Engineer: The target is a CYTH domain-containing protein from Elusimicrobiota, and the binder is a minibinder of 74 residues. Here are the two sequences.

Target sequence: MKNMETEFKWDANVPRAFARMRRAVEQAAGQASPRGAVQLAICDVYLDTPDSAFEKQQIAFRVRCCAGQWQATFKTRTEVKNGKAVRREETLELPGVKNLKEALSFLNQKKRWKNLPLQQLRPLFKLTNRRTVQLLSFPSLEAELAFDQCTLYVAGRKVQMKEIELELKKGKASALETLARQLTQQSGLSYMRVSKVKTACGLLKLWGEK

Starting binder sequence: MKFEVIDGIVHVKSNGLDFEIYIKQYYDKKDKKYYVNWVFSDGKDSISFPLKESDKEPTVEEVLKIAKEMFFPD

Modelled complex:
Amino acid sequence: MKNMETEFKWDANVPRAFARMRRAVEQAAGQASPRGAVQLAICDVYLDTPDSAFEKQQIAFRVRCCAGQWQATFKTRTEVKNGKAVRREETLELPGVKNLKEALSFLNQKKRWKNLPLQQLRPLFKLTNRRTVQLLSFPSLEAELAFDQCTLYVAGRKVQMKEIELELKKGKASALETLARQLTQQSGLSYMRVSKVKTACGLLKLWGEK
Amino acid sequence: MKFEVIDGIVHVKSNGLDFEIYIKQYYDKKDKKYYVNWVFSDGKDSISFPLKESDKEPTVEEVLKIAKEMFFPD
């Protein structure tokens, strides 16, 4: 079964972006900010073939470590319209894995993605993320709100960036869209229009290295 | 050789690439600071990234120095 991910992303690289969004959430919820936010330390390695087969097909593939748990994620880029992204996403847990080499070995033993060039994969760039994530619960909508403080590691250099994500967990995409419009209006933030992967790939081309 | 200045704006040379990178700055009245950002643009859409803050408006020469430290340090 294929998992479809529906989300909105805001560019948080402007002054006071997180505070502006937190205030907008309080206004939209009609009460104080939700409690029980979780802080995660995430490390992602994005991979592609030497000839960029995934980028050419608008595919993103990554291996993630968070709290000692490893997983691999395959995402197809679908359309982005008015800030809404709908993507096909597949995730495989990698039990017992302790580093990237073991993760790739584990993936090569599994037949889950046999039509992908897994043996040819090389690291493109690394992304670390200090994520604060919380669930927003309404009677007919559950959405995950994430505040991301990211560092891109590309060709031996670092790029800092921030984003805010709102992901549908339960309910209709139209309800999420209505919430996202309200949050946009109240925060004054703009939707993210260029992905982290696209930015990193551009920097790799500029700096000419892997 | 790695940068060019066009109409007062510092650009990172990206000959033959399908994107551009340039530096922009603006004053934020609430923070009372100048923000220096770099911009990645694919021709249709763009995104800005923070690079440096300053209490005074940076000159083009200062912006070039900041860009060199970011994109071509050494």

Where does the binder sit?

Analyst: On a patch built from several pieces of the target. One helix supplies K198, T199, G202, L203, K205, L206 and W207. Strands supply D11 and the run from R157 to M161. Loops add N13 to R16, Y191 to V194, and G208. The patch mixes greasy side chains with positive charges.

Engineer: How does the starting binder meet it?

Analyst: Its F40 lies against the target's V194, K198, T199 and G202, its F49 covers M161 and T199, and its W38 covers V159 and L203. Its D28 and D31 form salt bridges with R16, and its D42 pairs with K198. Everything here, structures and outcomes alike, is what a structure prediction model expects, not a measurement, and real binding may differ.

Engineer: The first candidate makes four replacements: K to E at position 30, F to V at position 40, F to A at position 49 and F to I at position 72. How does it fare?

Analyst: It is much less likely to bind, by the model, so the starting design remains the parent. In the parent, K30 lies against the target's R16 despite the matching charge, F40 and F49 cover the helix and strand, and F72 only grazes R157 and W207. With the replacements, the model can't place the binder reliably, so no new contacts can be read. Losing bulk at 40 and 49 may contribute, but the four changes can't be separated.

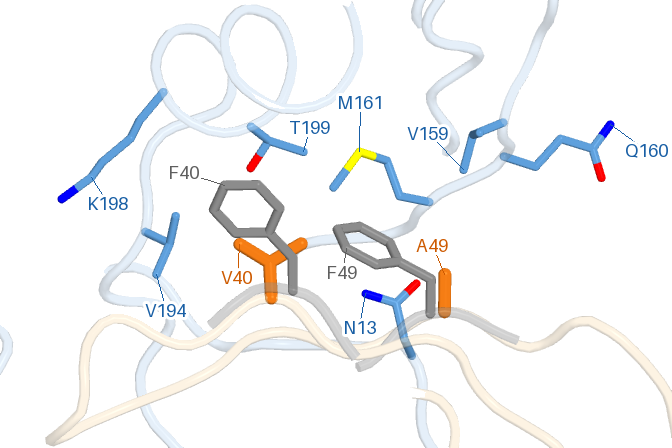
F to V at position 40 and F to A at position 49, with old side chains gray, new ones orange, and target residues including M161, V194 and T199 blue. These views use one predicted model apiece and draw its polar contacts as dashes; a bond that most other predictions lack is treated as absent in the text.

Engineer: Next, Y to F at position 26, S to N at position 46, I to F at position 47 and M to K at position 70, all on the same parent.

Analyst: Predicted affinity decreases sharply, and the parent stays. Yet the contacts look richer. F26 now rests on the target's P15, and F47 keeps M192 and V194 while adding D11 and M161. K70 hydrogen-bonds to the backbone of K158, while N46 stays as marginal as S46 was. The listed contacts don't explain the drop.

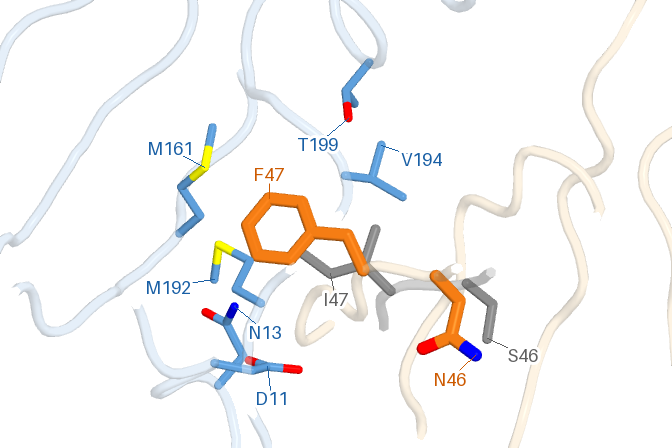
I to F at position 47 and S to N at position 46, near the target's D11, M161, M192 and V194.

Engineer: What about a single replacement, I to Q at position 47?

Analyst: This candidate is predicted to bind better, and it becomes the parent. I47 sat on the target's M192 and V194. Q47 keeps both and adds side-chain hydrogen bonds to D11 and to the backbone of R193. Nearby, the binder's Y26 now reaches P15 and M70 reaches V159, although S48 loses its backbone hydrogen bond to N13. The likely reason is that glutamine can satisfy polar groups that isoleucine can't.

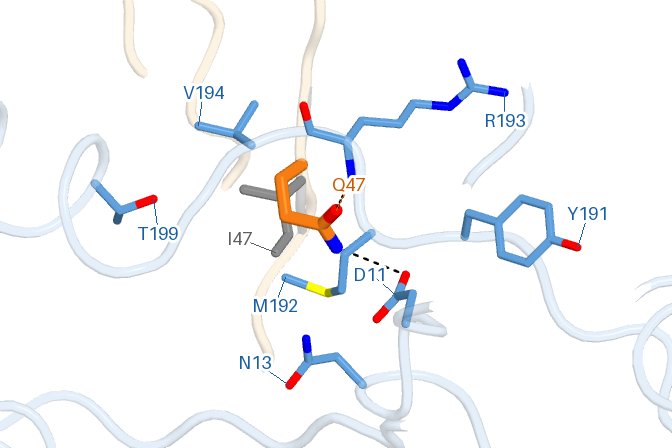
I to Q at position 47, with the target's D11, M192, R193 and V194.

Engineer: With Q47 in the parent, the next candidate has S to A at position 46.

Analyst: The prediction hardly moves, so the parent is kept. S46 only grazes the target's R193 and V194, and A46 does the same. With so little contact at stake, a small change probably has little to alter.

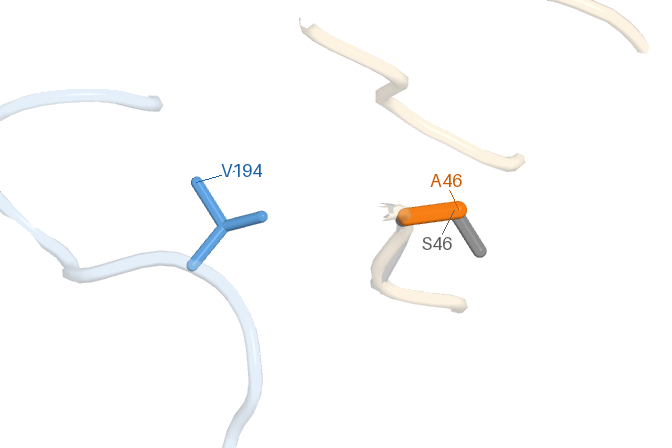
S to A at position 46, beside the target's V194.

Engineer: And M to I at position 70, alone?

Analyst: It is predicted to bind worse, and the parent stays. M70 lies against the target's V159. I70 makes only glancing contact with R157, K158 and V159. Isoleucine is shorter and branched, so it probably can't reach the strand as methionine does.

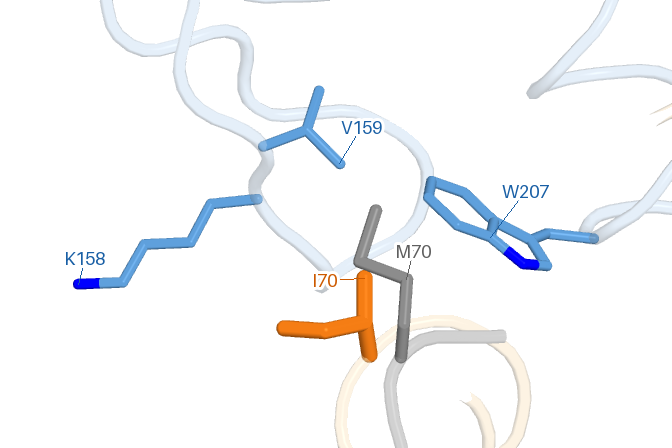
M to I at position 70, with the target's K158, V159 and W207.

Engineer: Now four together: S to K at position 14, D to N at position 45, S to A at position 46 and F to M at position 72.

Analyst: By the model, this candidate is more likely to bind, and it becomes the parent with all four replacements. S14 had no lasting contact. K14 lies on the target's L206, and its side chain hydrogen-bonds to the backbone of K205, L206 and G208. N45 still covers R193, now without a negative charge. A46 remains marginal, while M72 gains a backbone hydrogen bond to R157. M1 also settles on L206, and P73 gives up R157. The new lysine contacts are the most visible gain, but no single replacement can be credited.

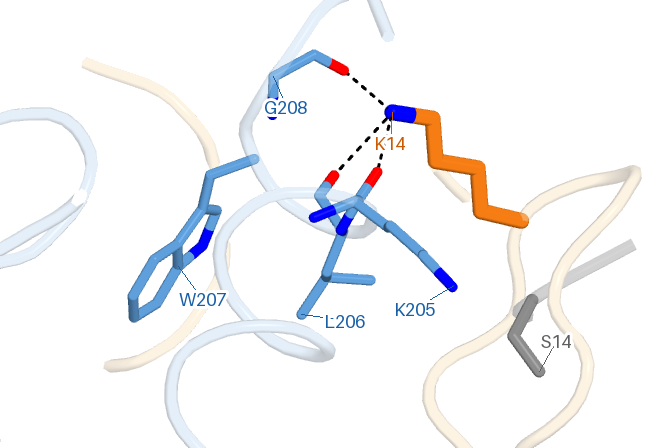
S to K at position 14, with the target's K205, L206, W207 and G208.

Engineer: From this parent, the candidate changes M to Y at position 1, K to L at position 14, K to Y at position 30 and Q to R at position 47.

Analyst: Predicted affinity decreases by a large margin, and the parent holds. Y1 stays on the target's L206, as does L14, but L14 loses the lysine's hydrogen bonds. Y30 still covers R16. R47 gives up D11 for a salt bridge with E163, keeps M192 and V194, and bonds to the backbone of V194 instead of R193. Contacts are traded rather than simply lost, so they don't settle the cause.

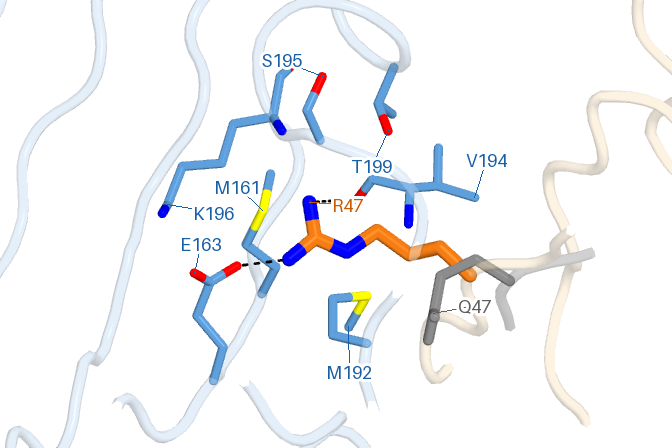
Q to R at position 47, with the target's E163, M192 and V194 among the residues drawn.

Engineer: The following candidate brings K to M at position 14, D to W at position 31, F to W at position 40 and F to M at position 71.

Analyst: It is far less likely to bind, by the model, and the parent is unchanged. The parent has K14 at the end of the target's helix, D31 in a salt bridge with R16, F40 on V194, T199 and G202, and F71 on L206 and W207. The new binder has no dependable placement, so the replacement contacts are unknown. Removing the negative charge that faces R16 may hurt, but the other three changes are just as open to blame.

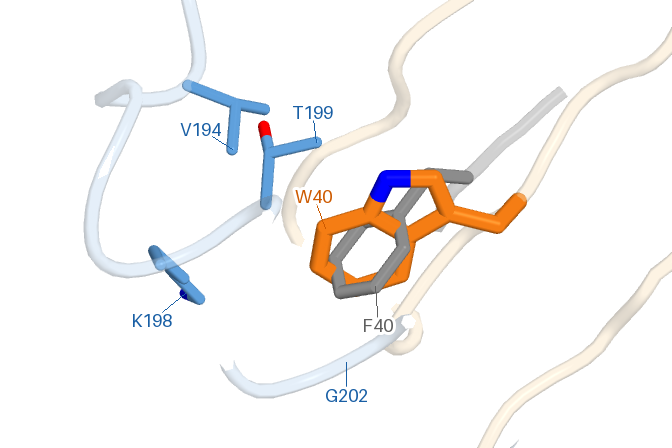
F to W at position 40, with the target's V194, K198, T199 and G202.

Engineer: Then F to Y at position 19, D to H at position 28, D to E at position 31 and P to K at position 50.

Analyst: The candidate is predicted to bind worse, so it isn't carried forward. Y19 hydrogen-bonds to the backbone of the target's G202 and L206 but no longer covers K205. H28 still touches P15 without the salt bridge to R16, and E31 touches P15 and R16 without one either. K50 loses P50's contact with N13. Weaker charge pairing with R16 is a plausible cost, within a mixed set of changes.

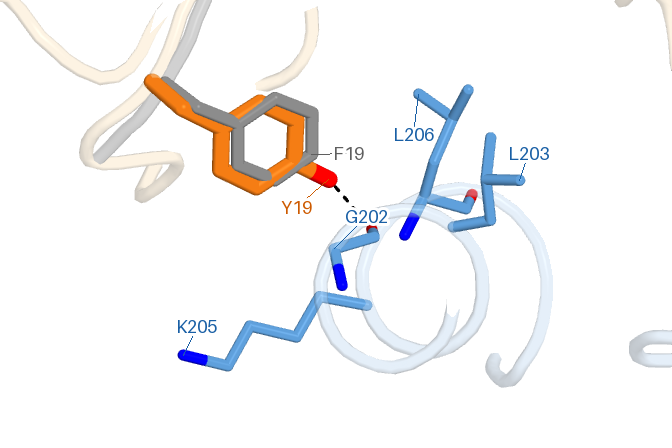
F to Y at position 19, with the target's G202, L203, K205 and L206.

Engineer: Another set tries D to E at position 31, Y to V at position 35, F to L at position 49 and P to E at position 73.

Analyst: Predicted affinity decreases strongly, and the parent stays. This time E31 keeps its salt bridge with the target's R16, but D28 loses its own. V35 remains on P15. L49 holds M161 but drops T199, while E73 gains a salt bridge with K210. The smaller, non-aromatic side chain at 49 may cover the surface less well, though that effect isn't isolated.

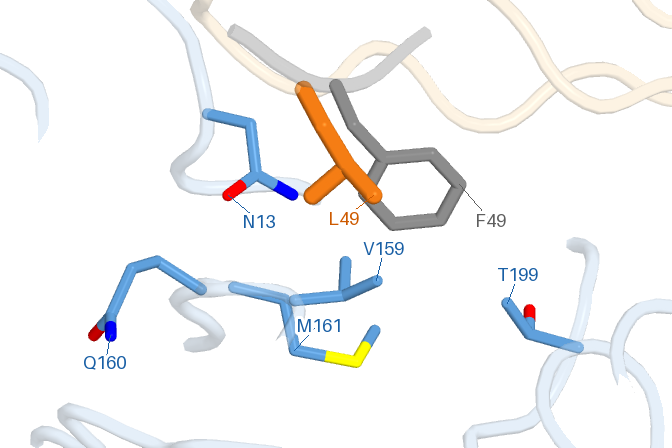
F to L at position 49, with the target's N13, V159, Q160, M161 and T199.

Engineer: How about K to E at position 14, F to L at position 19, K to Q at position 30 and D to E at position 42?

Analyst: This one is predicted to bind much worse, and the parent remains. E14 still touches the target's L206 but loses the side-chain bonds to the helix-end backbone. L19 keeps G202 and drops K205. Q30 gains a hydrogen bond to R16, and E42 preserves the salt bridge with K198. N45 also loses R193. The lost contacts fit the decline, but can't be ranked against one another.

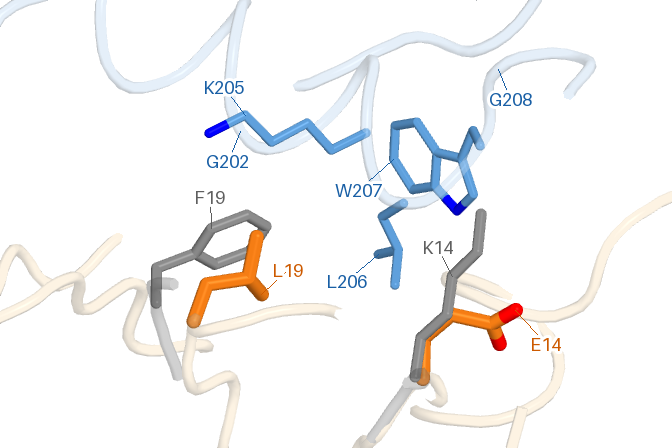
K to E at position 14 and F to L at position 19, with the target's G202, K205, L206, W207 and G208.

Engineer: Back to one replacement: V to I at position 12.

Analyst: Predicted binding is essentially unchanged, so the parent is kept. V12 rests on the target's L206, and so does I12. Both are branched and hydrophobic, which probably makes them interchangeable here.

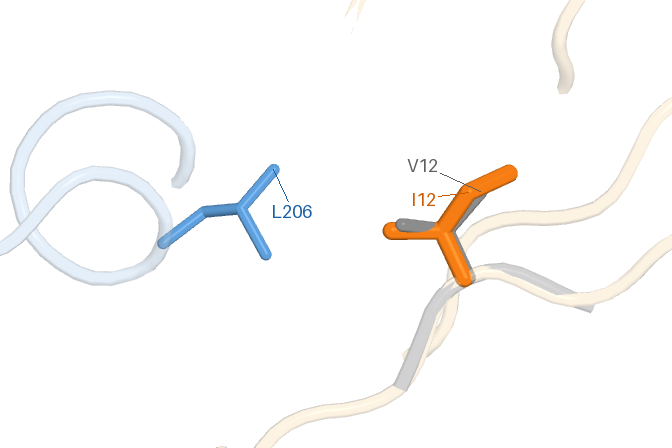
V to I at position 12, against the target's L206.

Engineer: What does D to L at position 42 do by itself?

Analyst: It makes the candidate much less likely to bind, by the model, and the parent stays. D42 forms a salt bridge with the target's K198, whereas L42 merely brushes G202. F19 and F40 pick up extra contact with the helix, but M1 and K14 both come away from L206. The simplest reading is that an uncharged leucine can't answer the lysine's positive charge.

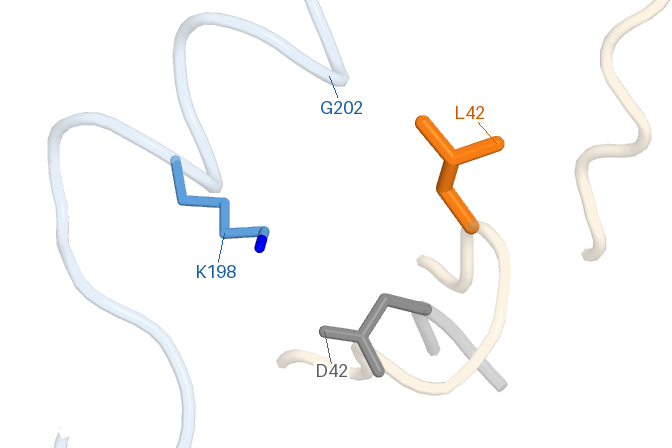
D to L at position 42, with the target's K198 and G202.

Engineer: And M to L at position 1?

Analyst: No real difference is predicted, and the parent is retained. Either side chain lies on the target's L206. Both are flexible and hydrophobic, so the swap probably costs little.

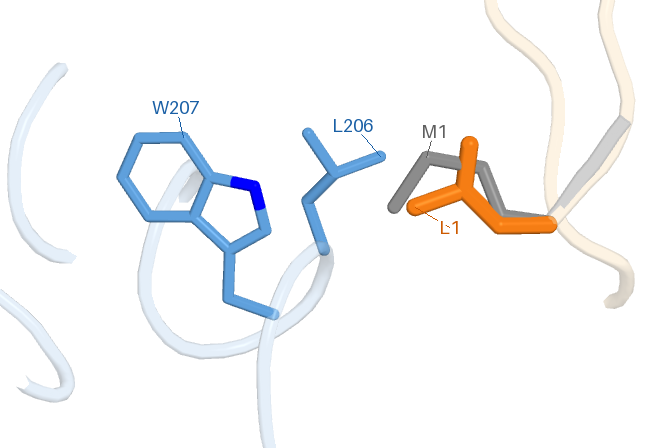
M to L at position 1, with the target's L206 and W207.

Engineer: The next candidate combines K to A at position 14, L to F at position 17, A to S at position 46 and F to L at position 71.

Analyst: Predicted affinity decreases markedly, leaving the parent in place. A14 barely meets the target's L206 and has no side-chain hydrogen bonds. F17 keeps K205 and adds L206, while S46 is as marginal as A46. L71 retains W207, including the backbone hydrogen bond, but loses L206. Less hydrophobic cover from position 71 may matter, though the set doesn't prove it.

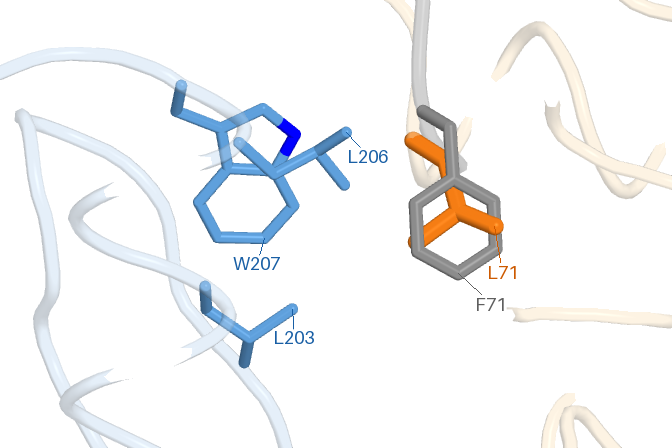
F to L at position 71, with the target's L203, L206 and W207.

Engineer: Does Y to L at position 35 matter?

Analyst: Barely, if at all: the candidate is predicted to bind about as well as the parent, which stays. Y35 covers the target's P15, and L35 does too, even though Y26 and D28 lose their contact with that proline. Apparently a hydrophobic side chain is enough here, without an aromatic ring.

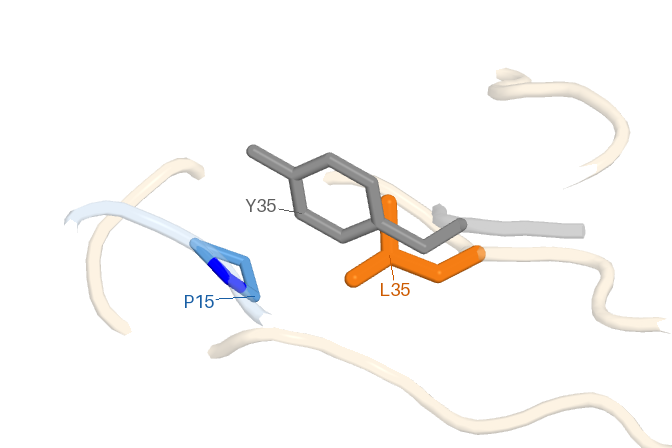
Y to L at position 35, beside the target's P15.

Engineer: Now K to S at position 14, A to S at position 46, F to Y at position 49 and M to K at position 70.

Analyst: The prediction comes out level with the parent, so nothing is carried forward. S14 loses the lysine's hydrogen bonds and only grazes the target's L206. Y49 keeps M161 and T199 and adds a hydrogen bond to T199. K70 leaves V159, but its side chain bonds to the backbone of K158 and its own backbone bonds to R157. S46 stays marginal. Gains at 49 and 70 may offset losses elsewhere, but the balance is only an inference.

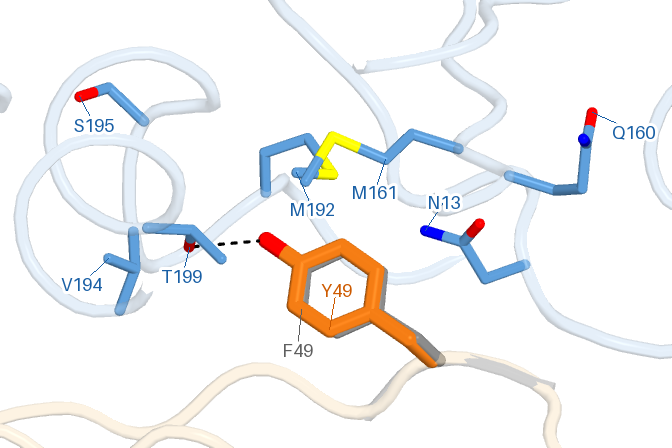
F to Y at position 49, with the target's M161, M192, V194 and T199 among the residues drawn.

Engineer: And Q to A at position 47, F to H at position 49, F to L at position 71 and P to L at position 73?

Analyst: It is predicted to bind far worse, so the parent stands. A47 keeps only V194 on the target, losing M192 and both side-chain hydrogen bonds. H49 keeps M161 but not T199. L71 no longer covers L206 or W207, and its backbone bonds to R157 instead. L73 finds no lasting contact. Smaller or more polar side chains probably leave the greasy surface less covered, although the shares are unknown.

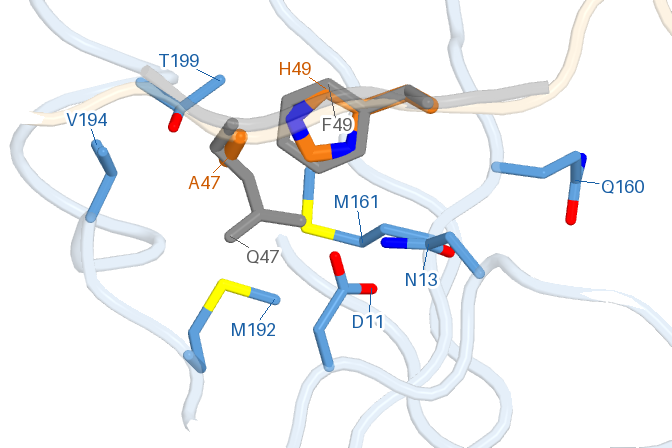
Q to A at position 47 and F to H at position 49, with the target's D11, M161, M192, V194 and T199 among the residues drawn.

Engineer: So which design is the best overall?

Analyst: The parent that carries Q47 together with K14, N45, A46 and M72. It is predicted to bind better than the starting design.

Final binder sequence: MKFEVIDGIVHVKKNGLDFEIYIKQYYDKKDKKYYVNWVFSDGKNAQSFPLKESDKEPTVEEVLKIAKEMFMPD

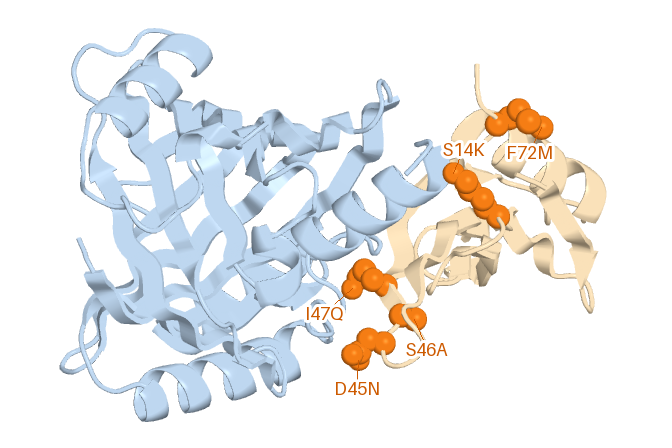
The whole final complex, with the target pale blue, the binder pale orange, and the side chains that differ from the start shown as orange spheres.

Engineer: What does this target want from a binder?

Analyst: The clearest lessons come from single replacements. The predictions favor a negative charge at 42, facing the target's K198, and leucine there is strongly disfavored. They favor glutamine over isoleucine at 47, where it can touch M192 and V194 while bonding to D11 and the R193 backbone. At 70, methionine is favored over isoleucine. Lysine there appears in one set that holds level and another that falls, so it remains open.

Engineer: And the positions tested only in groups?

Analyst: Keep large hydrophobic side chains at 40, 49 and 71 as the cautious choice. Every set that changes 40 or 71 is predicted to do worse, as is every set that puts alanine, leucine or histidine at 49; tyrosine at 49 appears in a set that holds level. Aspartates at 28 and 31 suit the positive R16, but their separate worth is unproven. K14 arrives with a gain, yet serine there also appears in a level set, so it looks helpful rather than essential.

Engineer: Where is there freedom?

Analyst: At 1, 12 and 35, the predictions tolerate a swap between the hydrophobic side chains tested singly: M or L, V or I, Y or L. Position 46 accepts serine or alanine. What to avoid is removing the charge at 42, or trimming several of the large hydrophobic contacts at once. And more contacts alone don't guarantee a better prediction, as the set with F47 shows.